# Design review of a nanobody against a peroxiredoxin

The target was a peroxiredoxin from Verrucomicrobiales bacterium, possibly a single domain of the protein.

Target sequence: METLADKLKVDLKPKRKVLIIIDADPRTNPRAAEAVRLAGGVCVWEQVEVNIVLHHAAAHALGEAAADLPEGKMYKQFLPMVREKGGRVYVMPDDQTMEALDTEVILKNHIKEPALAELAAEAAIVIRF

Starting nanobody, numbered sequentially along the chain: QVQLVESGGGLVQPGGSLRLSCAASGITSSIYITGWYRQAPGKQRELVARSKIRGRTDYADSVKGRFTISRDNDKSTVYLQMNSLKPEDTAVYYCNIVGDGPNPYEPDDSWGQGTQVTVSS

All structures and binding outcomes described here came from a structure prediction model, and none was measured.

## 1. P104Y

With P104Y in CDR3, predicted binding was reduced relative to the starting design. The binder's Pro104 had only grazed the target's Lys112 and Pro114, and the tyrosine variant could not be placed reliably. Proline restricts the backbone, so its contribution may have been to the shape of the loop. The starting design remained the best design so far.

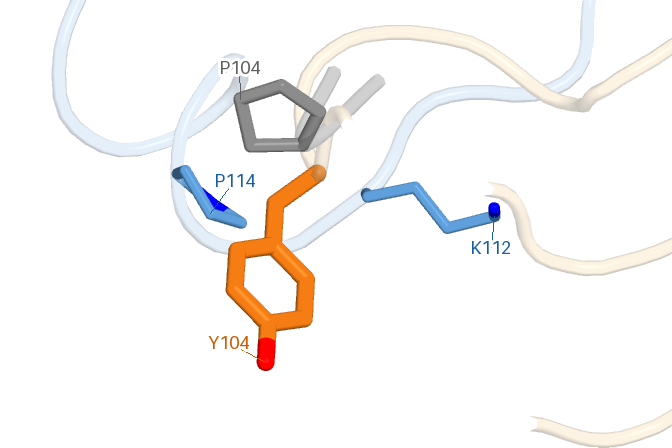
P104Y near the target's Lys112 and Pro114, with the old side chain in gray, the new one in orange and target residues in blue. Here and below, any dashes link polar atoms that lie close in one sampled model; the description keeps to bonds found in a majority of the models.

## 2. P104A/P107A

The P104A/P107A variant was less likely to bind, by the model, and was dropped. Both prolines lay in CDR3, where Pro107 rested against the target's His110. No dependable binding geometry emerged. Removing two backbone restraints may have loosened the loop too much, though neither edit could be blamed individually.

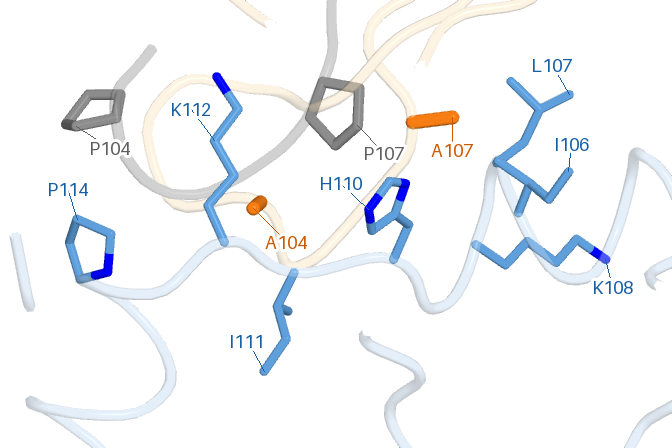
P104A/P107A laid onto the earlier design's pose, beside target residues including His110, Lys112 and Pro114.

## 3. Y32R/R50I

Y32R/R50I was predicted to destabilize the complex severely and was not kept. In CDR1, Tyr32 had lain against the target's Met98 and His110, while Arg50 of CDR2 touched the target's Thr103. The variant had no convincing pose. A flexible, charged arginine may have replaced the aromatic ring poorly, or isoleucine may have been too short to reach the threonine.

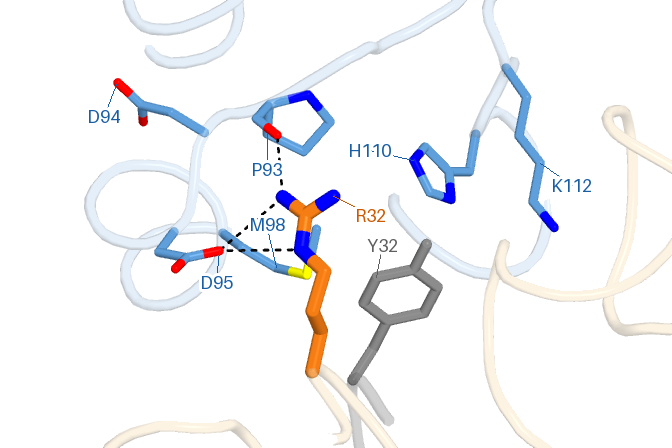
Y32R with nearby target residues, including Asp95, Met98 and His110.

## 4. G101K/Y105F

G101K/Y105F, both in CDR3, proved far inferior by the score and was discarded. Gly101 had skimmed the target's Lys112. Tyr105 had shared a backbone hydrogen bond with that lysine and leaned on the target's Pro114, Ala115 and Glu118. Phenylalanine preserved the ring, making the loss of glycine the more drastic chemical change, but the model could not position the variant and the two effects were not separated.

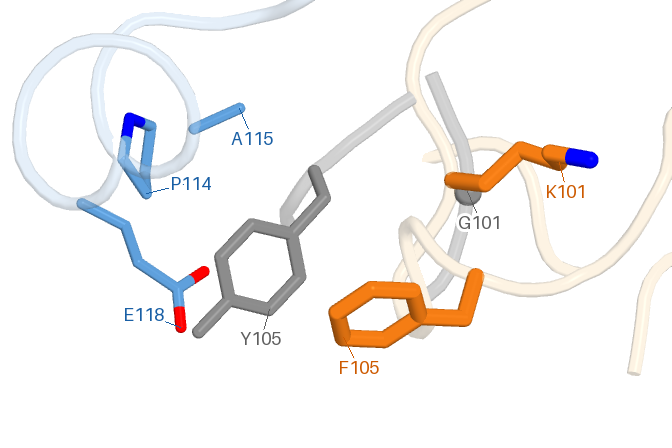
G101K/Y105F laid onto the earlier design's pose, with the target's Pro114, Ala115 and Glu118.

## 5. D109S

After D109S, predicted binding was reduced, so the edit was left behind. Asp109 of CDR3 had pressed against the target's Leu107, and the serine variant's placement was uncertain. Since leucine offers no charge to pair with, the position may have needed a side chain long enough to cover it.

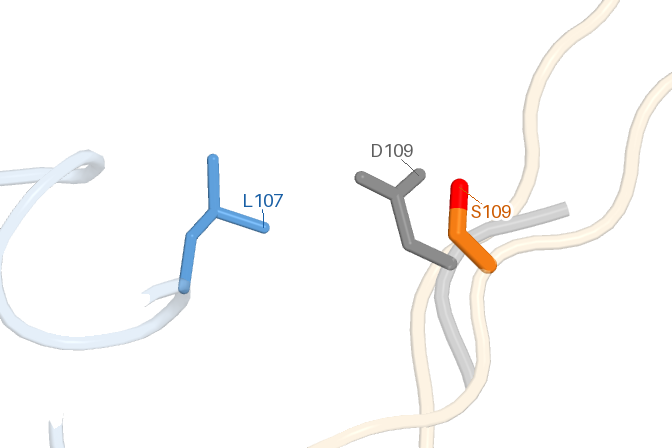
D109S beside the target's Leu107.

## 6. I53L/N103W

I53L/N103W made the nanobody much less likely to bind, by the model, and neither edit was retained. Ile53 in CDR2 had lightly touched the target's Asp95 and Met98, and the backbone of Asn103 in CDR3 had hydrogen bonded to the target's Lys112. A bulky tryptophan might have disturbed the CDR3 turn, but without a reliable pose the cause stayed unresolved.

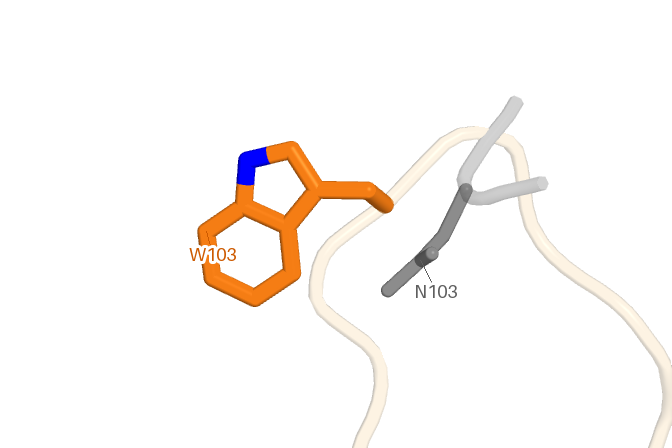
N103W laid onto the earlier design's pose, with no target residue close enough to be drawn.

## 7. Y32G/Y105F

The pair Y32G/Y105F was inferior by the score, leaving the starting design in place. Glycine removed the ring that had covered the target's Met98 and His110, while phenylalanine removed only a hydroxyl near the target's Ala115 and Glu118. The model found no trustworthy arrangement. The missing CDR1 ring was a plausible cause, although Y105F was never tested alone.

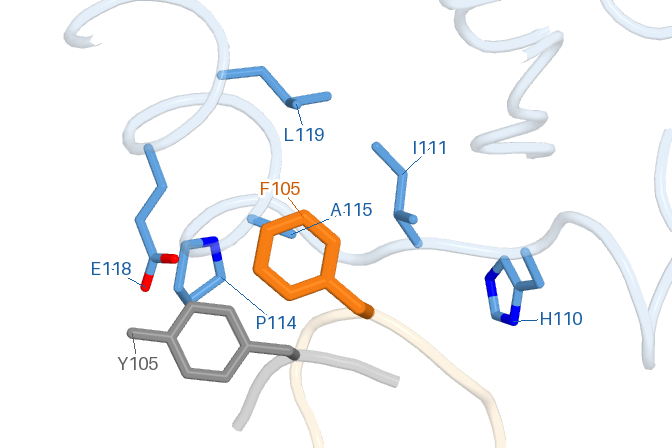
Y105F among target residues including Pro114, Ala115, Glu118 and Leu119.

## 8. R54L/D109Q

R54L/D109Q was predicted to stabilize the complex greatly and became the best design so far. In CDR2, Arg54 had formed a salt bridge with the target's Asp95. Leucine gave that up but lay across Asp95, Gln96 and Glu99 of the target helix, with its backbone hydrogen bonded to Glu99. The binder's Ile53 settled against the target's Asp95 and Met98, and Arg56 gained a backbone hydrogen bond to the same glutamate. In CDR3, Gln109 kept the contact with the target's Leu107.

Polar side chains have carbon stems that a leucine can cover, and a closer fit of CDR2 may have outweighed an exposed ion pair. Removing a charge beside the target's leucine could also have helped.

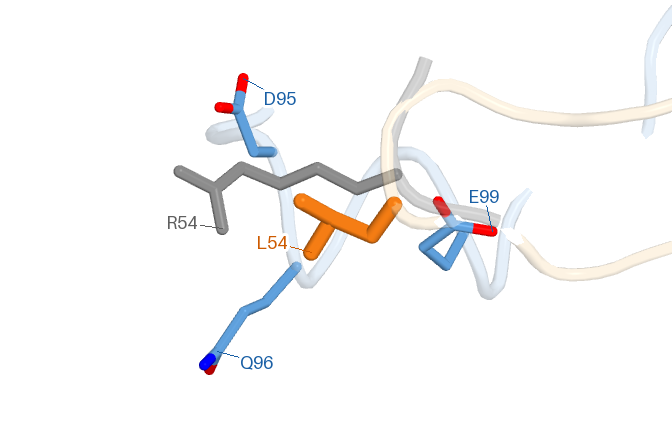
R54L against the target's Asp95, Gln96 and Glu99.

## 9. L54R/P104Y

With L54R/P104Y, predicted binding was reduced from that of the new best design, which was kept. Arg54 recovered its salt bridge with the target's Asp95 but lost the Gln96 contact and the backbone bond to Glu99. The binder's Ile53 also lost its hold on that helix. Tyr104 reached further than proline had, touching the target's Pro114 and Ala115 and pairing backbones with Lys112. The CDR2 losses suggested that leucine seated the loop better, though the tyrosine may have shared the blame.

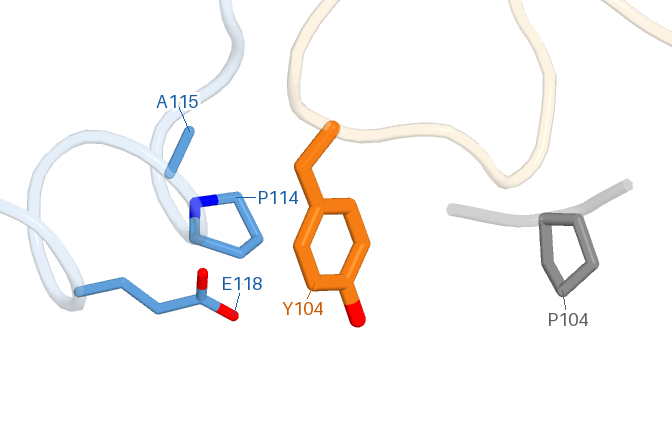
P104Y with the old binder laid onto the new pose, near the target's Pro114, Ala115 and Glu118.

## 10. G101K

On its own, G101K was predicted to destabilize the complex severely and was rejected. Gly101 had made only glancing contact with the target's Lys112, yet the variant lost any well-defined pose. Glycine permits backbone angles that other residues resist, so CDR3 may have depended on it to turn. Repulsion between the lysines was also possible. This edit could by itself have accounted for trial 4.

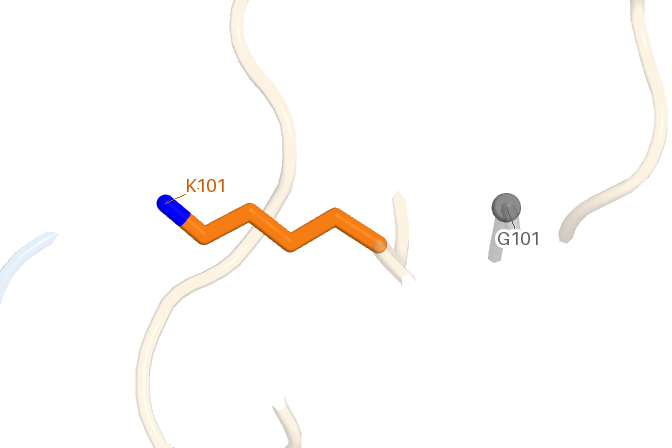
G101K, with no target residue near enough to be drawn.

## 11. I53H/V98M

The I53H/V98M variant was far less likely to bind, by the model, and went no further. The binder's Ile53 had fitted against the target's Asp95 and Met98, with a backbone bond to Glu99, and Val98 of CDR3 had met the target's Leu107. No reliable complex was obtained. A polar ring or a longer chain may have fitted poorly where these compact, branched hydrophobic residues had been.

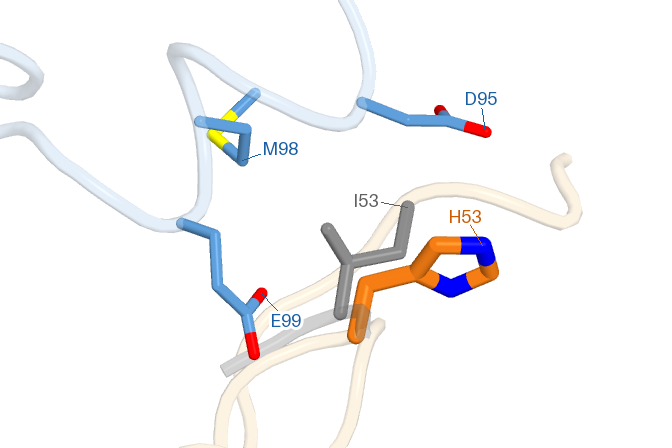
I53H beside the target's Asp95, Met98 and Glu99.

## 12. G101L/P104D

G101L/P104D came out far inferior by the score and was set aside. Both original CDR3 residues had only brushed the target near Lys112, and the variant could not be positioned with confidence. Leucine carries no charge, so loss of glycine's backbone freedom fitted all the replacements at position 101 better than repulsion did. The accompanying loss of proline kept that inference tentative.

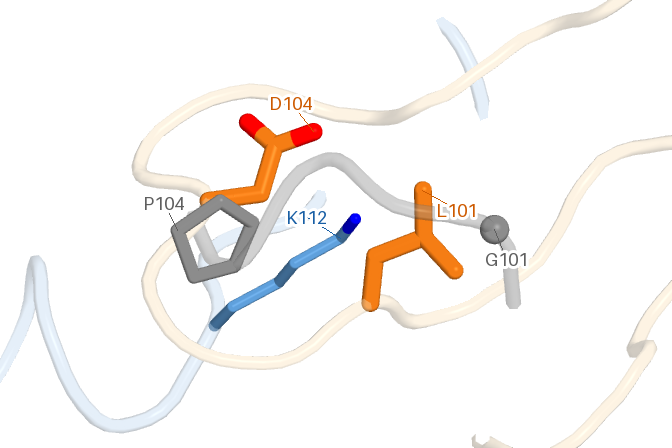
G101L/P104D near the target's Lys112.

## 13. S29G/S30R

Predicted binding was improved by S29G/S30R, and both CDR1 edits joined the best design so far. Neither serine had touched the target consistently, nor did Gly29. Arg30, however, formed a salt bridge with the target's Asp95, which had lost its partner in trial 8. The design now paired that charge while keeping Leu54 against the helix. This was the likeliest explanation, although glycine may have helped the loop adjust.

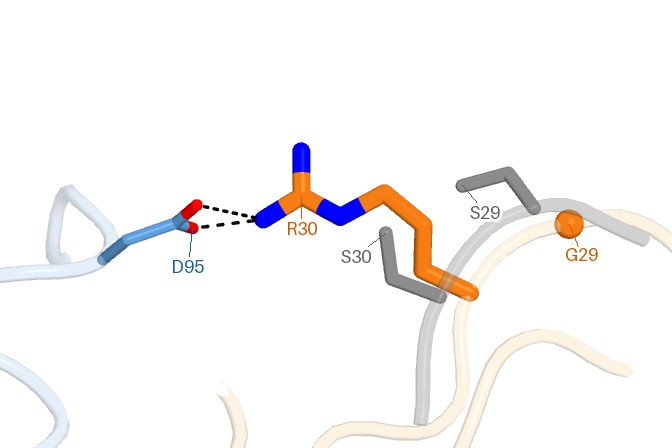
S29G/S30R with the target's Asp95.

## 14. Y32F/P107V

Y32F/P107V left predicted binding essentially unchanged and was not adopted. Phe32 held the contact with the target's Met98 but lost His110, which Val107 touched as proline had. In CDR2, a backbone hydrogen bond to the target's Glu99 passed from Ile53 to Gly55. Neither the tyrosine hydroxyl nor the proline ring appeared essential, unless the two edits offset each other.

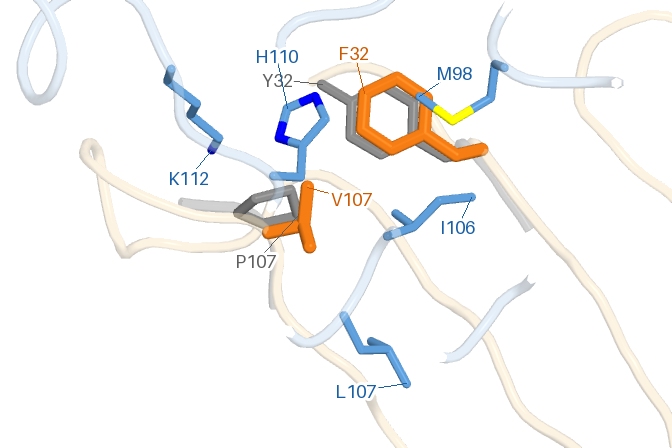
Y32F/P107V with target residues including Met98, Leu107 and His110.

## 15. K52E/D100S

For K52E/D100S, predicted binding was sharply reduced, and the variant was dropped. Lys52 in CDR2 had donated hydrogen bonds to the backbone of the target's Glu99 and Leu101, at the end of a helix where exposed carbonyls favor a positive charge. Glu52 lost those bonds and put a negative charge beside Glu99.

In CDR3, Ser100 gave up the aspartate's salt bridge with the target's Lys112. The loop shifted, with Gly101 bonding to that lysine and Pro104 taking over Tyr105's contacts with the target's Lys112 and Pro114. The charge reversal was the more obvious liability, but it was not isolated.

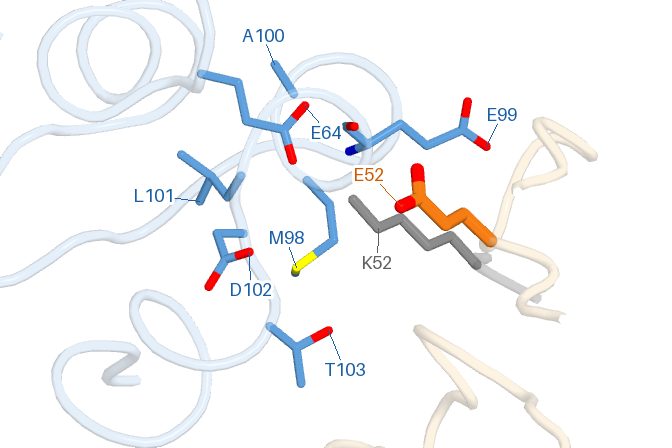
K52E among target residues including Glu64, Glu99 and Leu101.

## 16. L54F/D100P

The model judged L54F/D100P less likely to bind, so neither edit was carried forward. Phe54 preserved leucine's contacts with the target's Asp95, Gln96 and Glu99. Pro100 lost the salt bridge with the target's Lys112, and CDR3 shifted as in trial 15. The changed contacts pointed toward position 100, though a poorer fit of phenylalanine could not be excluded. The milder decline was consistent with K52E having added to the previous trial's loss.

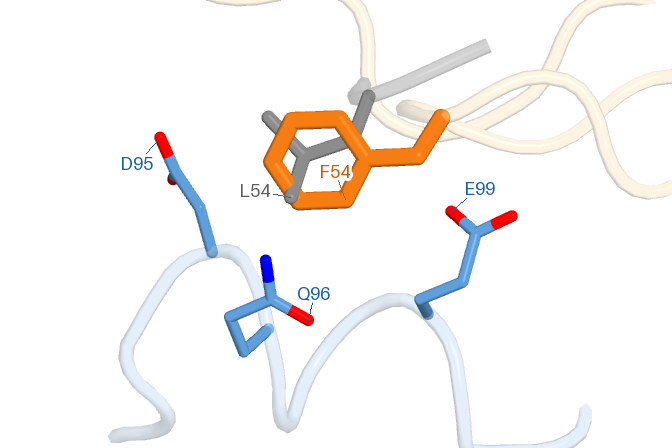
L54F against the target's Asp95, Gln96 and Glu99.

## 17. P107A

P107A alone was superior by the score and entered the best design so far. Pro107 had rested on the target's His110, whereas Ala107 lay against the target's Ile106 and Leu107 and formed a backbone hydrogen bond with the latter. Alanine has the amide hydrogen that proline lacks, and its small size may have allowed a closer approach than valine achieved in trial 14.

CDR3 rearranged as well. Pro104 paired backbones with the target's Lys112 and touched Ala115, while Tyr105 reached the target's Tyr90. The binder's Asp100, Asn103 and Tyr105 all lost their bonds to Lys112, so even the salt bridge was dispensable in this arrangement. The contrast with trial 2 suggested that the benefit required Pro104 or the edits adopted since.

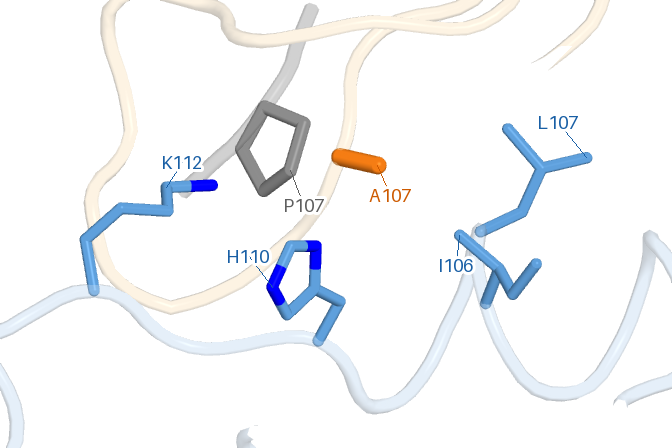
P107A with the target's Ile106, Leu107, His110 and Lys112.

## 18. L54N

L54N was predicted to destabilize the complex and was not kept. Asn54 still touched the target's Asp95 and Glu99 and retained the backbone hydrogen bond, but it no longer contacted Gln96. Because asparagine is close to leucine in size, this single edit suggested that nonpolar coverage of the helix mattered here.

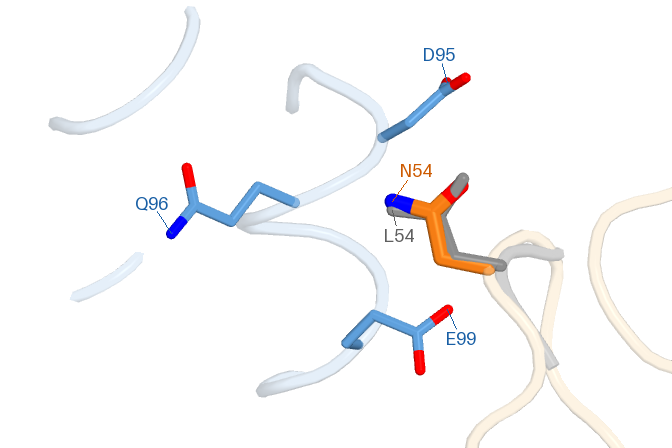
L54N beside the target's Asp95, Gln96 and Glu99.

## The final design and what the target wants

The best design overall came from trial 17 and carried S29G/S30R/R54L/P107A/D109Q. Its predicted binding was greatly improved over the start, and its interface was modelled with confidence.

Final sequence: QVQLVESGGGLVQPGGSLRLSCAASGITGRIYITGWYRQAPGKQRELVARSKILGRTDYADSVKGRFTISRDNDKSTVYLQMNSLKPEDTAVYYCNIVGDGPNPYEADQSWGQGTQVTVSS

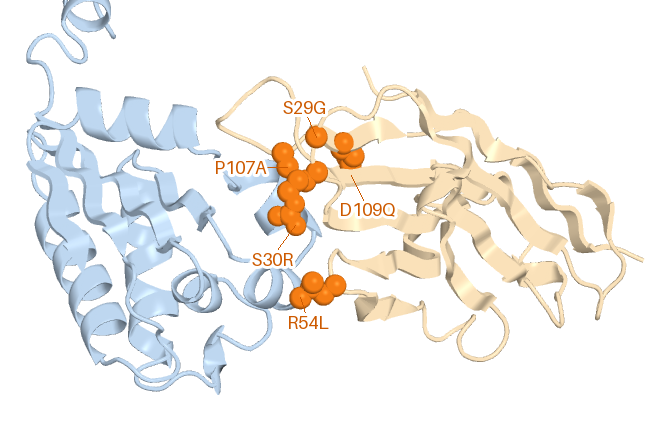
The final complex, with the target in pale blue, the binder in pale orange and side chains that differ from the start as orange spheres.

Around the target's acidic Asp95 and Glu99, the predictions favored hydrophobic cover bordered by positive charges. The binder's Ile53 and Leu54 lay on the helix and bonded to Glu99 through their backbones. Around them, Arg30 paired with the target's Asp95, Lys52 bonded to the helix end, and Arg56 paired with the target's Glu64. An aromatic residue at binder position 32 covered the target's Met98, while Ile33 and Arg50 met the target's Thr103.

In CDR3, the predictions favored close backbone pairing with the target's Leu107, His110 and Lys112, supplied by Ala107, Glu106 and Pro104. The binder's compact Val98, small Ala107 and longer, neutral Gln109 surrounded the target's Leu107. Tyr105 placed its ring among the target's Tyr90, Ile111, Ala115 and Leu119 and hydrogen bonded to Glu118.

The predictions argued most directly against lysine in place of Gly101, asparagine at position 54, and, in the starting design, serine at 109 or tyrosine at 104. Paired edits also cautioned against a negative charge at binder position 52, arginine at 54 and loss of the ring at 32. Overall, the model favored a close fit of both CDR2 and CDR3, even when that fit cost a salt bridge.